The starting design was a 69-residue minibinder against a polymerase nucleotidyl transferase domain-containing protein from Candidatus Bathyarchaeota. It sat with its third strand paired to a strand of the target, while its two helices and its N-terminal loop touched the surrounding surface.

Target sequence: MGRGFLSFVEEVYKKIDEYVSWLKKNFKVKLVVLFGSLTKNSWVEGLSDADLLIVAEGLASNPMENYEKLKIVGVIEPLAYNPESLLEALRNLKNFVVFDALEDGKIIFAEKEYLDMVYKVFREAKKRYNLRRDKDGWRFSRLPEKHLNR

Starting binder sequence: MKKYYSIAIDKKTGKVYASGSEGPDFNAADLLDEYPPEDYVILAVEKNPDSLEGKIVSSIEEVIERLRR

Co-folded model of the target and the binder:
Amino acid sequence: MGRGFLSFVEEVYKKIDEYVSWLKKNFKVKLVVLFGSLTKNSWVEGLSDADLLIVAEGLASNPMENYEKLKIVGVIEPLAYNPESLLEALRNLKNFVVFDALEDGKIIFAEKEYLDMVYKVFREAKKRYNLRRDKDGWRFSRLPEKHLNR
Amino acid sequence: MKKYYSIAIDKKTGKVYASGSEGPDFNAADLLDEYPPEDYVILAVEKNPDSLEGKIVSSIEEVIERLRR
Repeated sequence: MGRGFLSFVEEVYKKIDEYVSWLKKNFKVKLVVLFGSLTKNSWVEGLSDADLLIVAEGLASNPMENYEKLKIVGVIEPLAYNPESLLEALRNLKNFVVFDALEDGKIIFAEKEYLDMVYKVFREAKKRYNLRRDKDGWRFSRLPEKHLNR
Repeated sequence: MKKYYSIAIDKKTGKVYASGSEGPDFNAADLLDEYPPEDYVILAVEKNPDSLEGKIVSSIEEVIERLRR
């Protein structure tokens, strides 16, 4: 019941659970991933956000459009895609924050079949672009032609 | 929310090109055509690299260190 660090983190996770419940009432949710500072022990109370990668049917392809619709809880920062636009982002390297989320994040909710497909496409992108994660970003290139189905 | 920027580094000369930043329509994969990986190293970094545009570096580690300053 204290207001210390653990109580604060518990309150944030409670807000995440409530938010995900709201998402499920309003959308057919396929995937929710918590990422960012909460997952890296670098949280700063009052300055840091709870970053959520969200995939749900019926959302726009443009994540900025989805942000305006889904930004309803102050501490929660939604990065949201429809099921196909997330896969497109992985295939074309359209947003490395998505790659951070899948590499480092914590699964809050997932439909198993969709999650399996996301990881398959994620692994395929890693191979196709020779993705290498380092401390401050990503490196990418292109594998020799025999790794690309021509 | 966090944002990435792309840079290319000429492998032979060490010259840095600040190629662009991510946005909803930016396909970073397209940089591989402009900066072929046989000649360039391409990075996605978390800090704006404009101060490095046109500079000569000796390593990727130098780029990372200079961006932290």

Binder residues I42 and A44 made the strand pairing, through backbone hydrogen bonds to target F140 and W138. The binder's first helix set A28 and L32 against target F140, its N-terminal loop placed Y4 beside target F96 and W138, and its second helix reached target D136 and R139.

Nothing was measured in a lab: the structures and the effect of every edit were computed predictions. Each step began from the best design so far, called the parent sequence.

The first step made L31K, in the first helix, and there was reason to expect much weaker binding. L31 had only grazed target F140, yet with lysine the binder could no longer be placed reliably. So small a contact hardly explains the loss, and the leucine may instead have supported the binder's own fold.

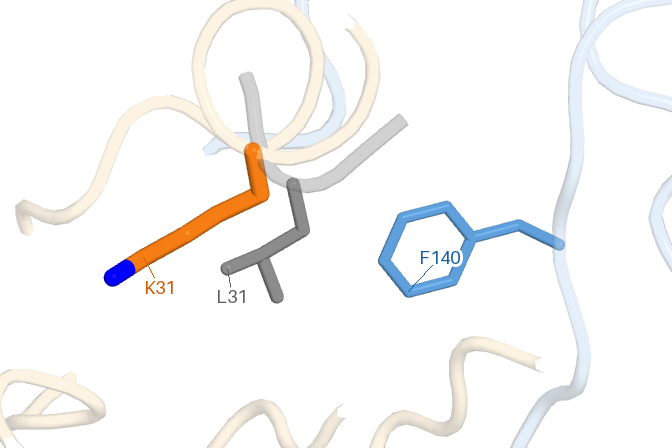
L31K beside target F140, with the old side chain in gray, the new one in orange and the target in blue. In every panel, a dashed line is a polar contact in that particular model; the discussion ignores those that don't recur across predictions.

After D33Q, in the same helix, predicted binding deteriorated sharply. D33 had formed a salt bridge with target R142, and the variant had no dependable bound structure. Glutamine can make hydrogen bonds but carries no charge, which suggests that the negative charge mattered here.

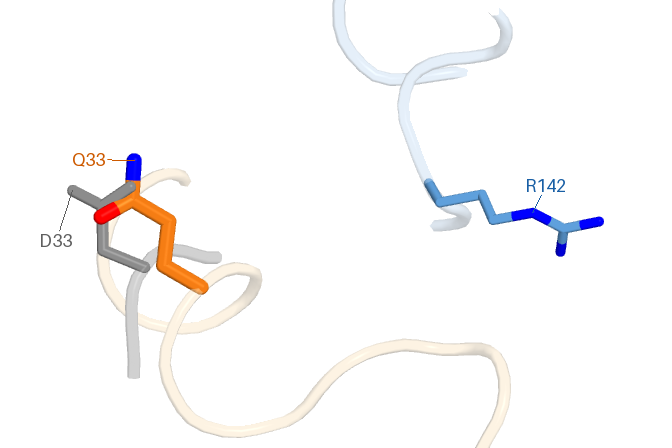
D33Q shown with target R142.

The variant combining Y4N in the N-terminal loop with L43E in the third strand was predicted to bind far worse. Y4 had packed against target F96, V97, D100 and W138 and hydrogen-bonded to D100, while L43 had rested on target R139. No trustworthy pose remained. Asparagine is too small to replace an aromatic ring, and glutamate suits a strand less well than leucine, so either edit could have been responsible.

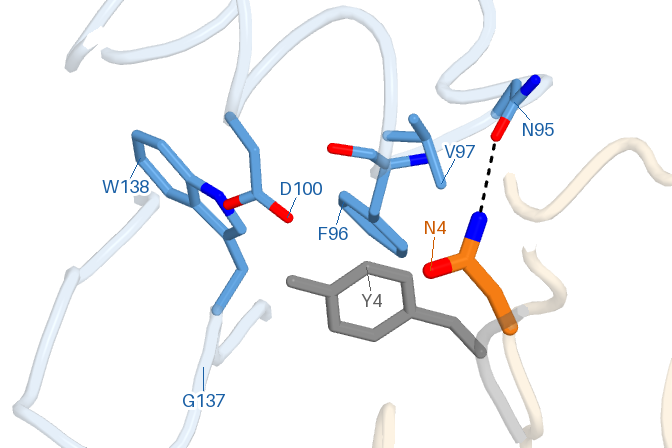
Y4N with target residues including F96, V97, D100 and W138.

The next step paired A44G in the third strand with E46R in the following loop, and binding was expected to be much weaker. A44 had touched target F96 and paired with target W138, while E46 lay near the like charge of target D100. Arginine might have relieved that repulsion, but the binder's position became uncertain. Glycine may have loosened the strand, although the two edits were not tested separately.

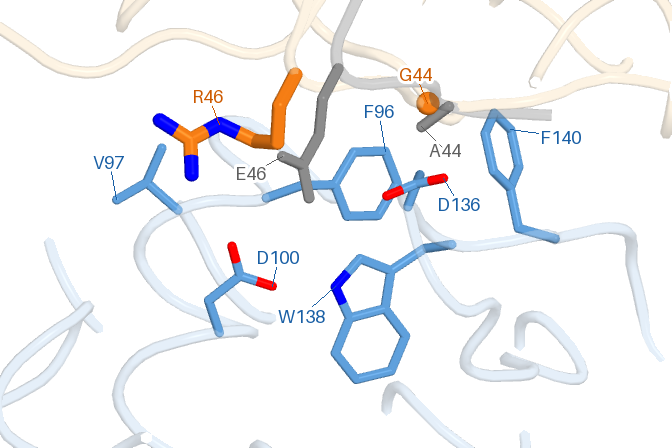
A44G and E46R with target residues including F96, D100, D136 and W138.

With F26I, in the loop before the first helix, modelled binding fell steeply. F26 had made only glancing contact with target L93 and K94, yet the variant found no convincing placement. The contacts do not explain this, though the ring may have helped to shape the binder's loop.

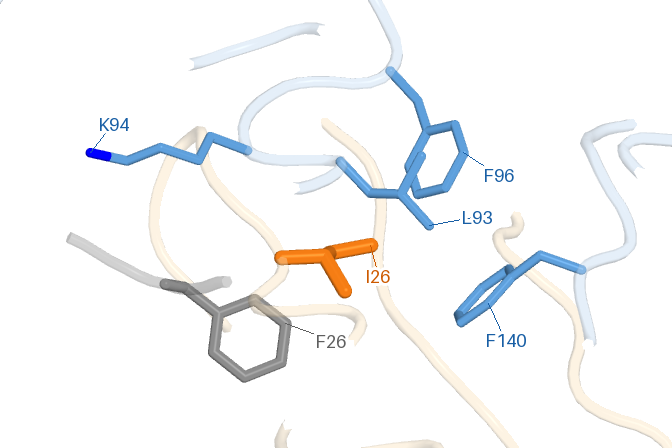
F26I, laid onto the earlier design's pose, with target L93, K94, F96 and F140.

The variant carrying A28S in the first helix and I42V in the third strand was predicted to bind better. S28 kept the backbone hydrogen bond with target L93 and added a bond from its hydroxyl to the L93 backbone, while losing contact with target F96. V42 paired with and packed against target F140 as isoleucine had. Elsewhere, binder P24 came against target P63 and M64, and binder N27 left target K94. The added hydrogen bond is a plausible cause, but neither edit was isolated. Both entered the parent sequence.

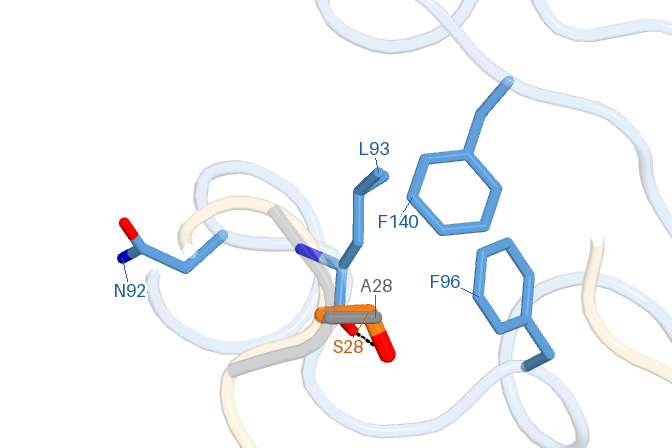
A28S with target N92, L93, F96 and F140.

For F26E, there was reason to expect weaker binding. Glutamate brushed target L93 and K94 as lightly as phenylalanine had, but a backbone hydrogen bond between binder E46 and target D136, present in the new parent sequence, disappeared. As with isoleucine, any effect of replacing the ring seemed to be indirect.

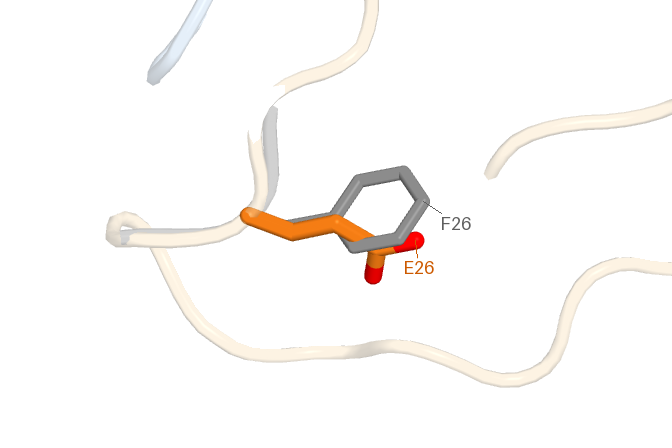
F26E, with no target residue near enough to be drawn.

After A29Y, in the first helix, computed binding deteriorated greatly. A29 had nestled against target N92, L93 and Y129, with a backbone hydrogen bond to N92. Tyrosine still touched N92 and Y129 but lost both that bond and the L93 contact. Its bulk probably kept the helix from approaching the target loop closely.

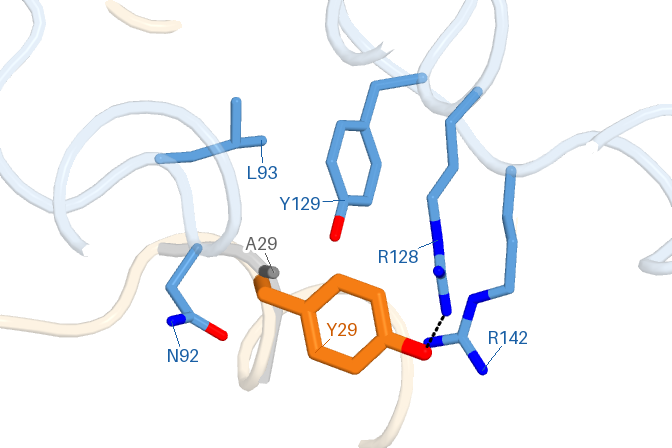
A29Y with target residues including N92, L93 and Y129.

The A44S and E46S variant was predicted to bind about as well as the parent sequence. S44 preserved the contact with target F96 and the pairing with W138. S46 removed the like charge near target D100 and traded packing against target D136 for another hydrogen bond to its backbone. Meanwhile, binder A29 and I64 lost packing against target N92 and D136, respectively. Gains and losses may have cancelled, and neither edit was kept.

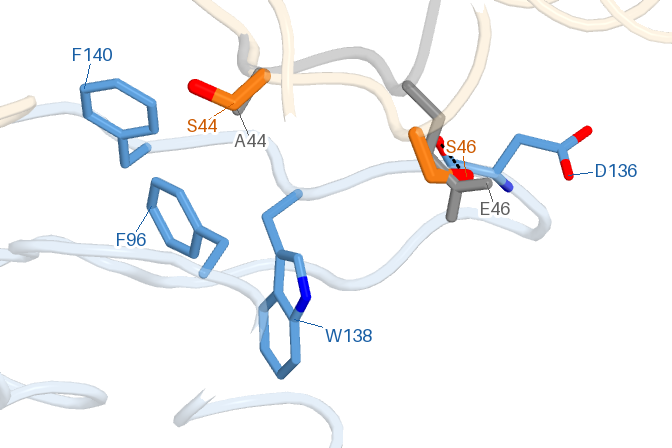
A44S and E46S with target F96, D136, W138 and F140.

Making the loop edits Y4K and F26Y together was expected to weaken binding. K4 still touched target F96 and V97 and formed a salt bridge with D100, but it no longer reached W138. Binder K2 switched its own salt bridge from target D100 to D51. Y26, like phenylalanine, scarcely met the target. Losing the ring at position 4 is a plausible cause, but position 26 had already proved sensitive and may have contributed.

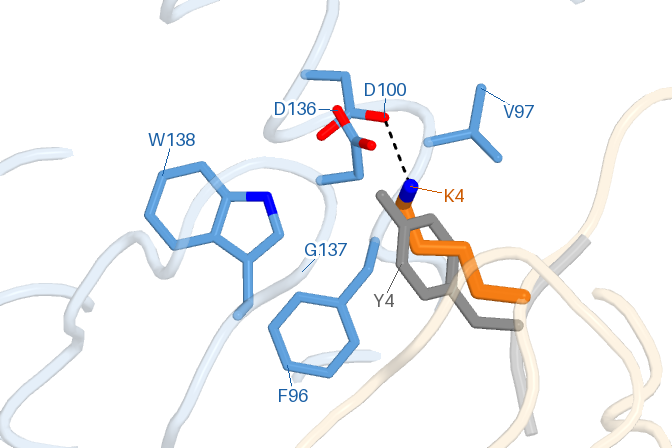
Y4K with target residues including F96, V97, D100 and W138.

After V42I in the third strand and R68W in the second helix, predicted binding dropped a long way. I42 restored the starting residue and made the same contacts with target F140 as valine. W68 lay against target D136 but could not keep arginine's salt bridge to it, and binder S28 lost its backbone-to-backbone bond with target L93. The missing salt bridge is a natural suspect, although the reversal at position 42 cannot be excluded.

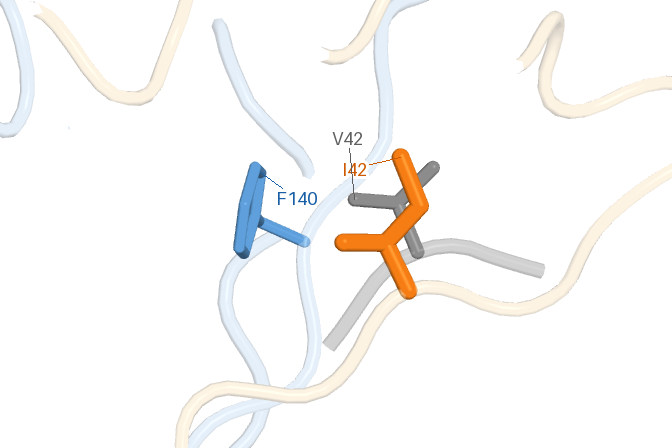
V42I beside target F140.

The L32D variant, altered in the first helix, was computed to bind far worse. L32 had fitted among target Y129, F140, S141 and R142, and with aspartate no reliable complex emerged. A short, charged side chain would be costly to bury against two aromatic rings, so this site appeared to need hydrophobic packing.

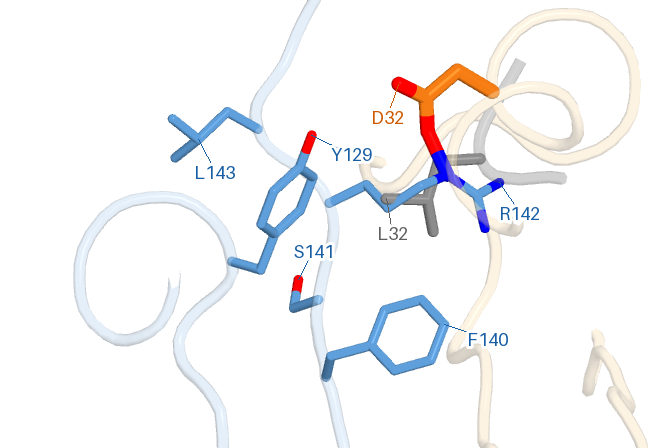
L32D with target residues including Y129, F140, S141 and R142.

L43P gave reason to expect much weaker binding. Leucine had lain against target R139, between the two binder residues that paired with the target strand, and the variant's placement was unresolved. Proline lacks a backbone amide hydrogen and restricts backbone geometry, so it probably distorted the strand in the middle of the pairing.

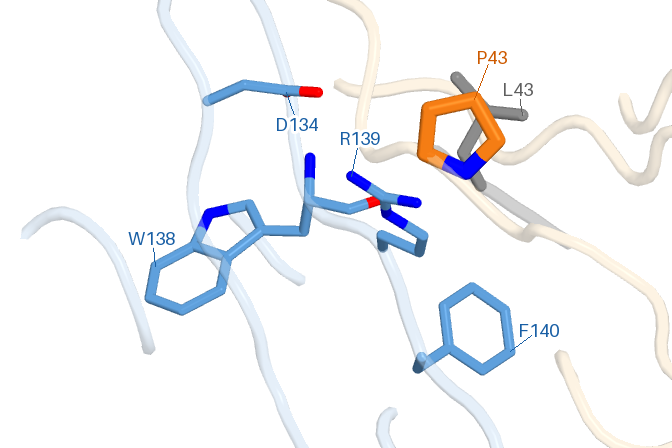
L43P, laid onto the earlier design's pose, with target D134, W138, R139 and F140.

After E46D, in the loop beyond that strand, predicted binding improved. The shorter side chain kept the packing and backbone hydrogen bond with target D136. It was no longer close to target D100, but it now lay near the charge of D136, so relief of repulsion is at best a partial explanation. Binder M1 also gained contacts with target F35, D51 and V97, hinting at a better fit of the N-terminus. E46D joined the parent sequence.

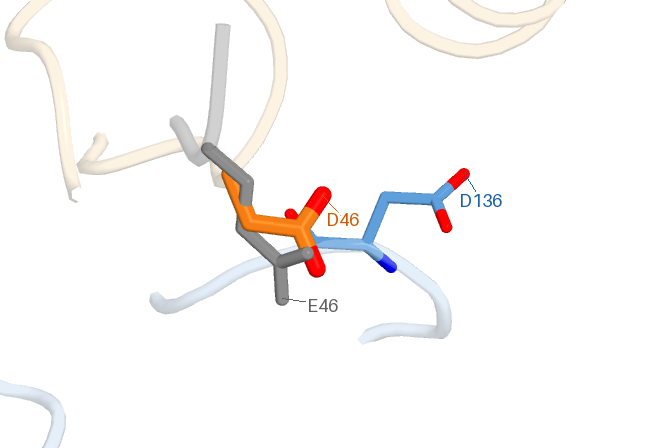
E46D beside target D136.

The V42W variant was predicted to bind worse. Tryptophan retained the backbone pairing and packing with target F140, but binder A29 lost contact with target L93. At target D136, the packing from binder D46 and a salt bridge from binder K47 also went. The large ring may have shifted the binder enough to loosen these other contacts.

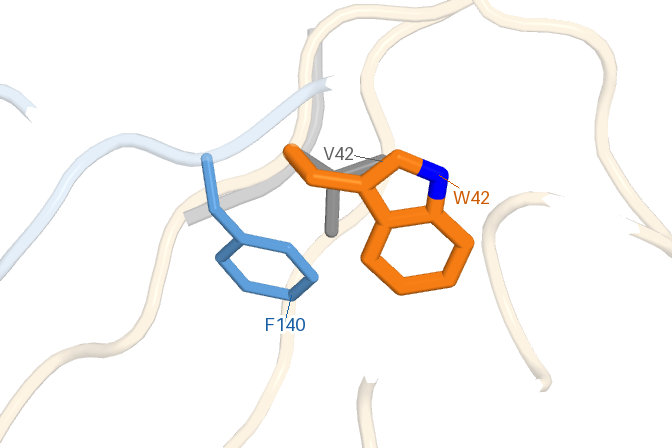
V42W beside target F140.

With I64Y, in the second helix, there was reason to expect stronger binding. Isoleucine had touched only target D136, whereas tyrosine lay across D134, D136 and G137 and hydrogen-bonded to D134. A broad ring tipped with a hydroxyl seemed well suited to this acidic turn, even though binder K47 lost its salt bridge to target D136. I64Y was carried into the parent sequence.

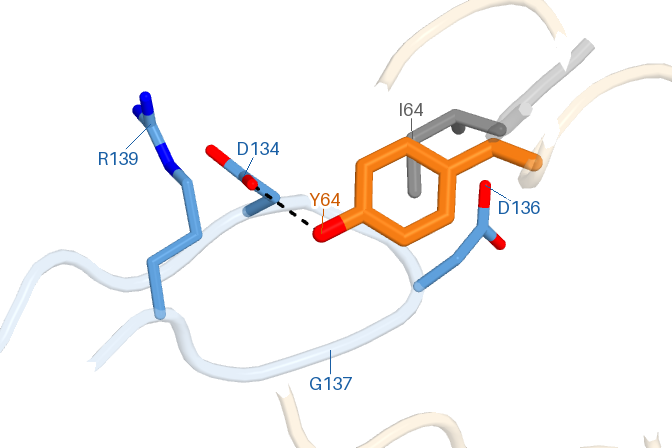
I64Y with target D134, D136, G137 and R139.

After P24I, in the loop before the first helix, modelled binding remained comparable. Isoleucine kept proline's contacts with target P63 and M64 and also reached L79. The extra packing may have been offset by the loss of proline's rigidity, and the parent sequence stayed as it was.

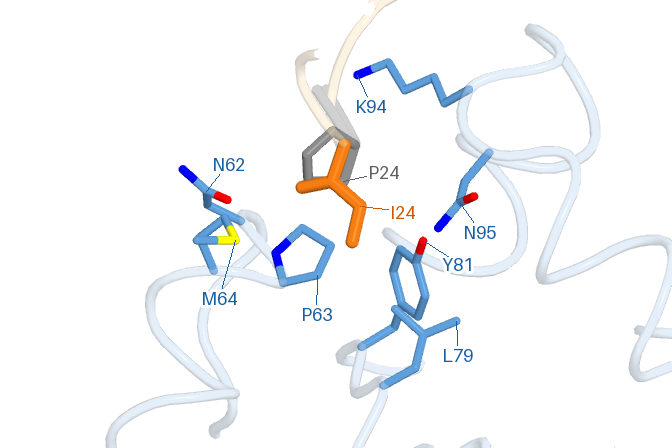
P24I with target residues including P63, M64 and L79.

The best design overall carried A28S, I42V, E46D and I64Y. It was predicted to bind far better than the starting design, and its interface was modelled with confidence.

Final binder sequence: MKKYYSIAIDKKTGKVYASGSEGPDFNSADLLDEYPPEDYVVLAVDKNPDSLEGKIVSSIEEVYERLRR

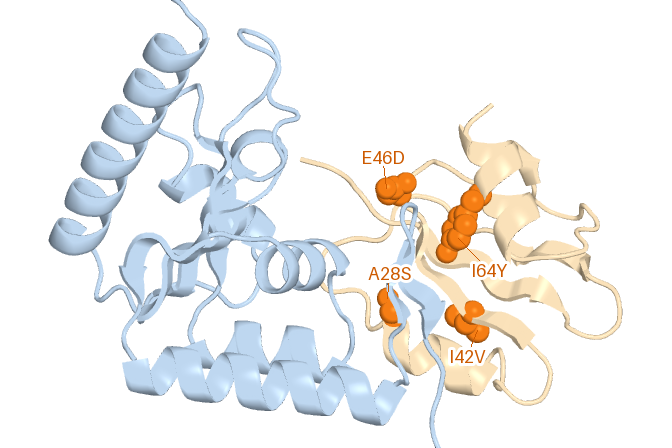
The whole final complex, with the target in pale blue, the binder in pale orange and the side chains that differ from the start as orange spheres.

For this target, the predictions favored an intact binder strand paired with target W138 and F140. The best version had valine at binder position 42, leucine at 43 against target R139, and alanine at 44, where serine was tolerated alongside E46S. In the first helix, they favored small residues at 28 and 29 that let the backbone approach target N92 and L93, a hydrophobic L32 against target Y129 and F140, and an acidic D33 facing target R142.

Around that center, the favored binder had tyrosine at position 4 against target F96, D100 and W138, and another at 64 reaching target D134. It also had a short aspartate at 46 and an arginine at 68, both beside target D136. The evidence for Y4 and R68 came only from paired edits, as did the gain from S28 and V42.

The predictions argued against proline in the pairing strand, large rings at binder positions 29 and 42, charged replacements for L31 or L32, and removal of the charge at 33. They also favored leaving binder F26 alone: like L31, it hardly touched the target, yet every variant that replaced it was predicted to bind less well.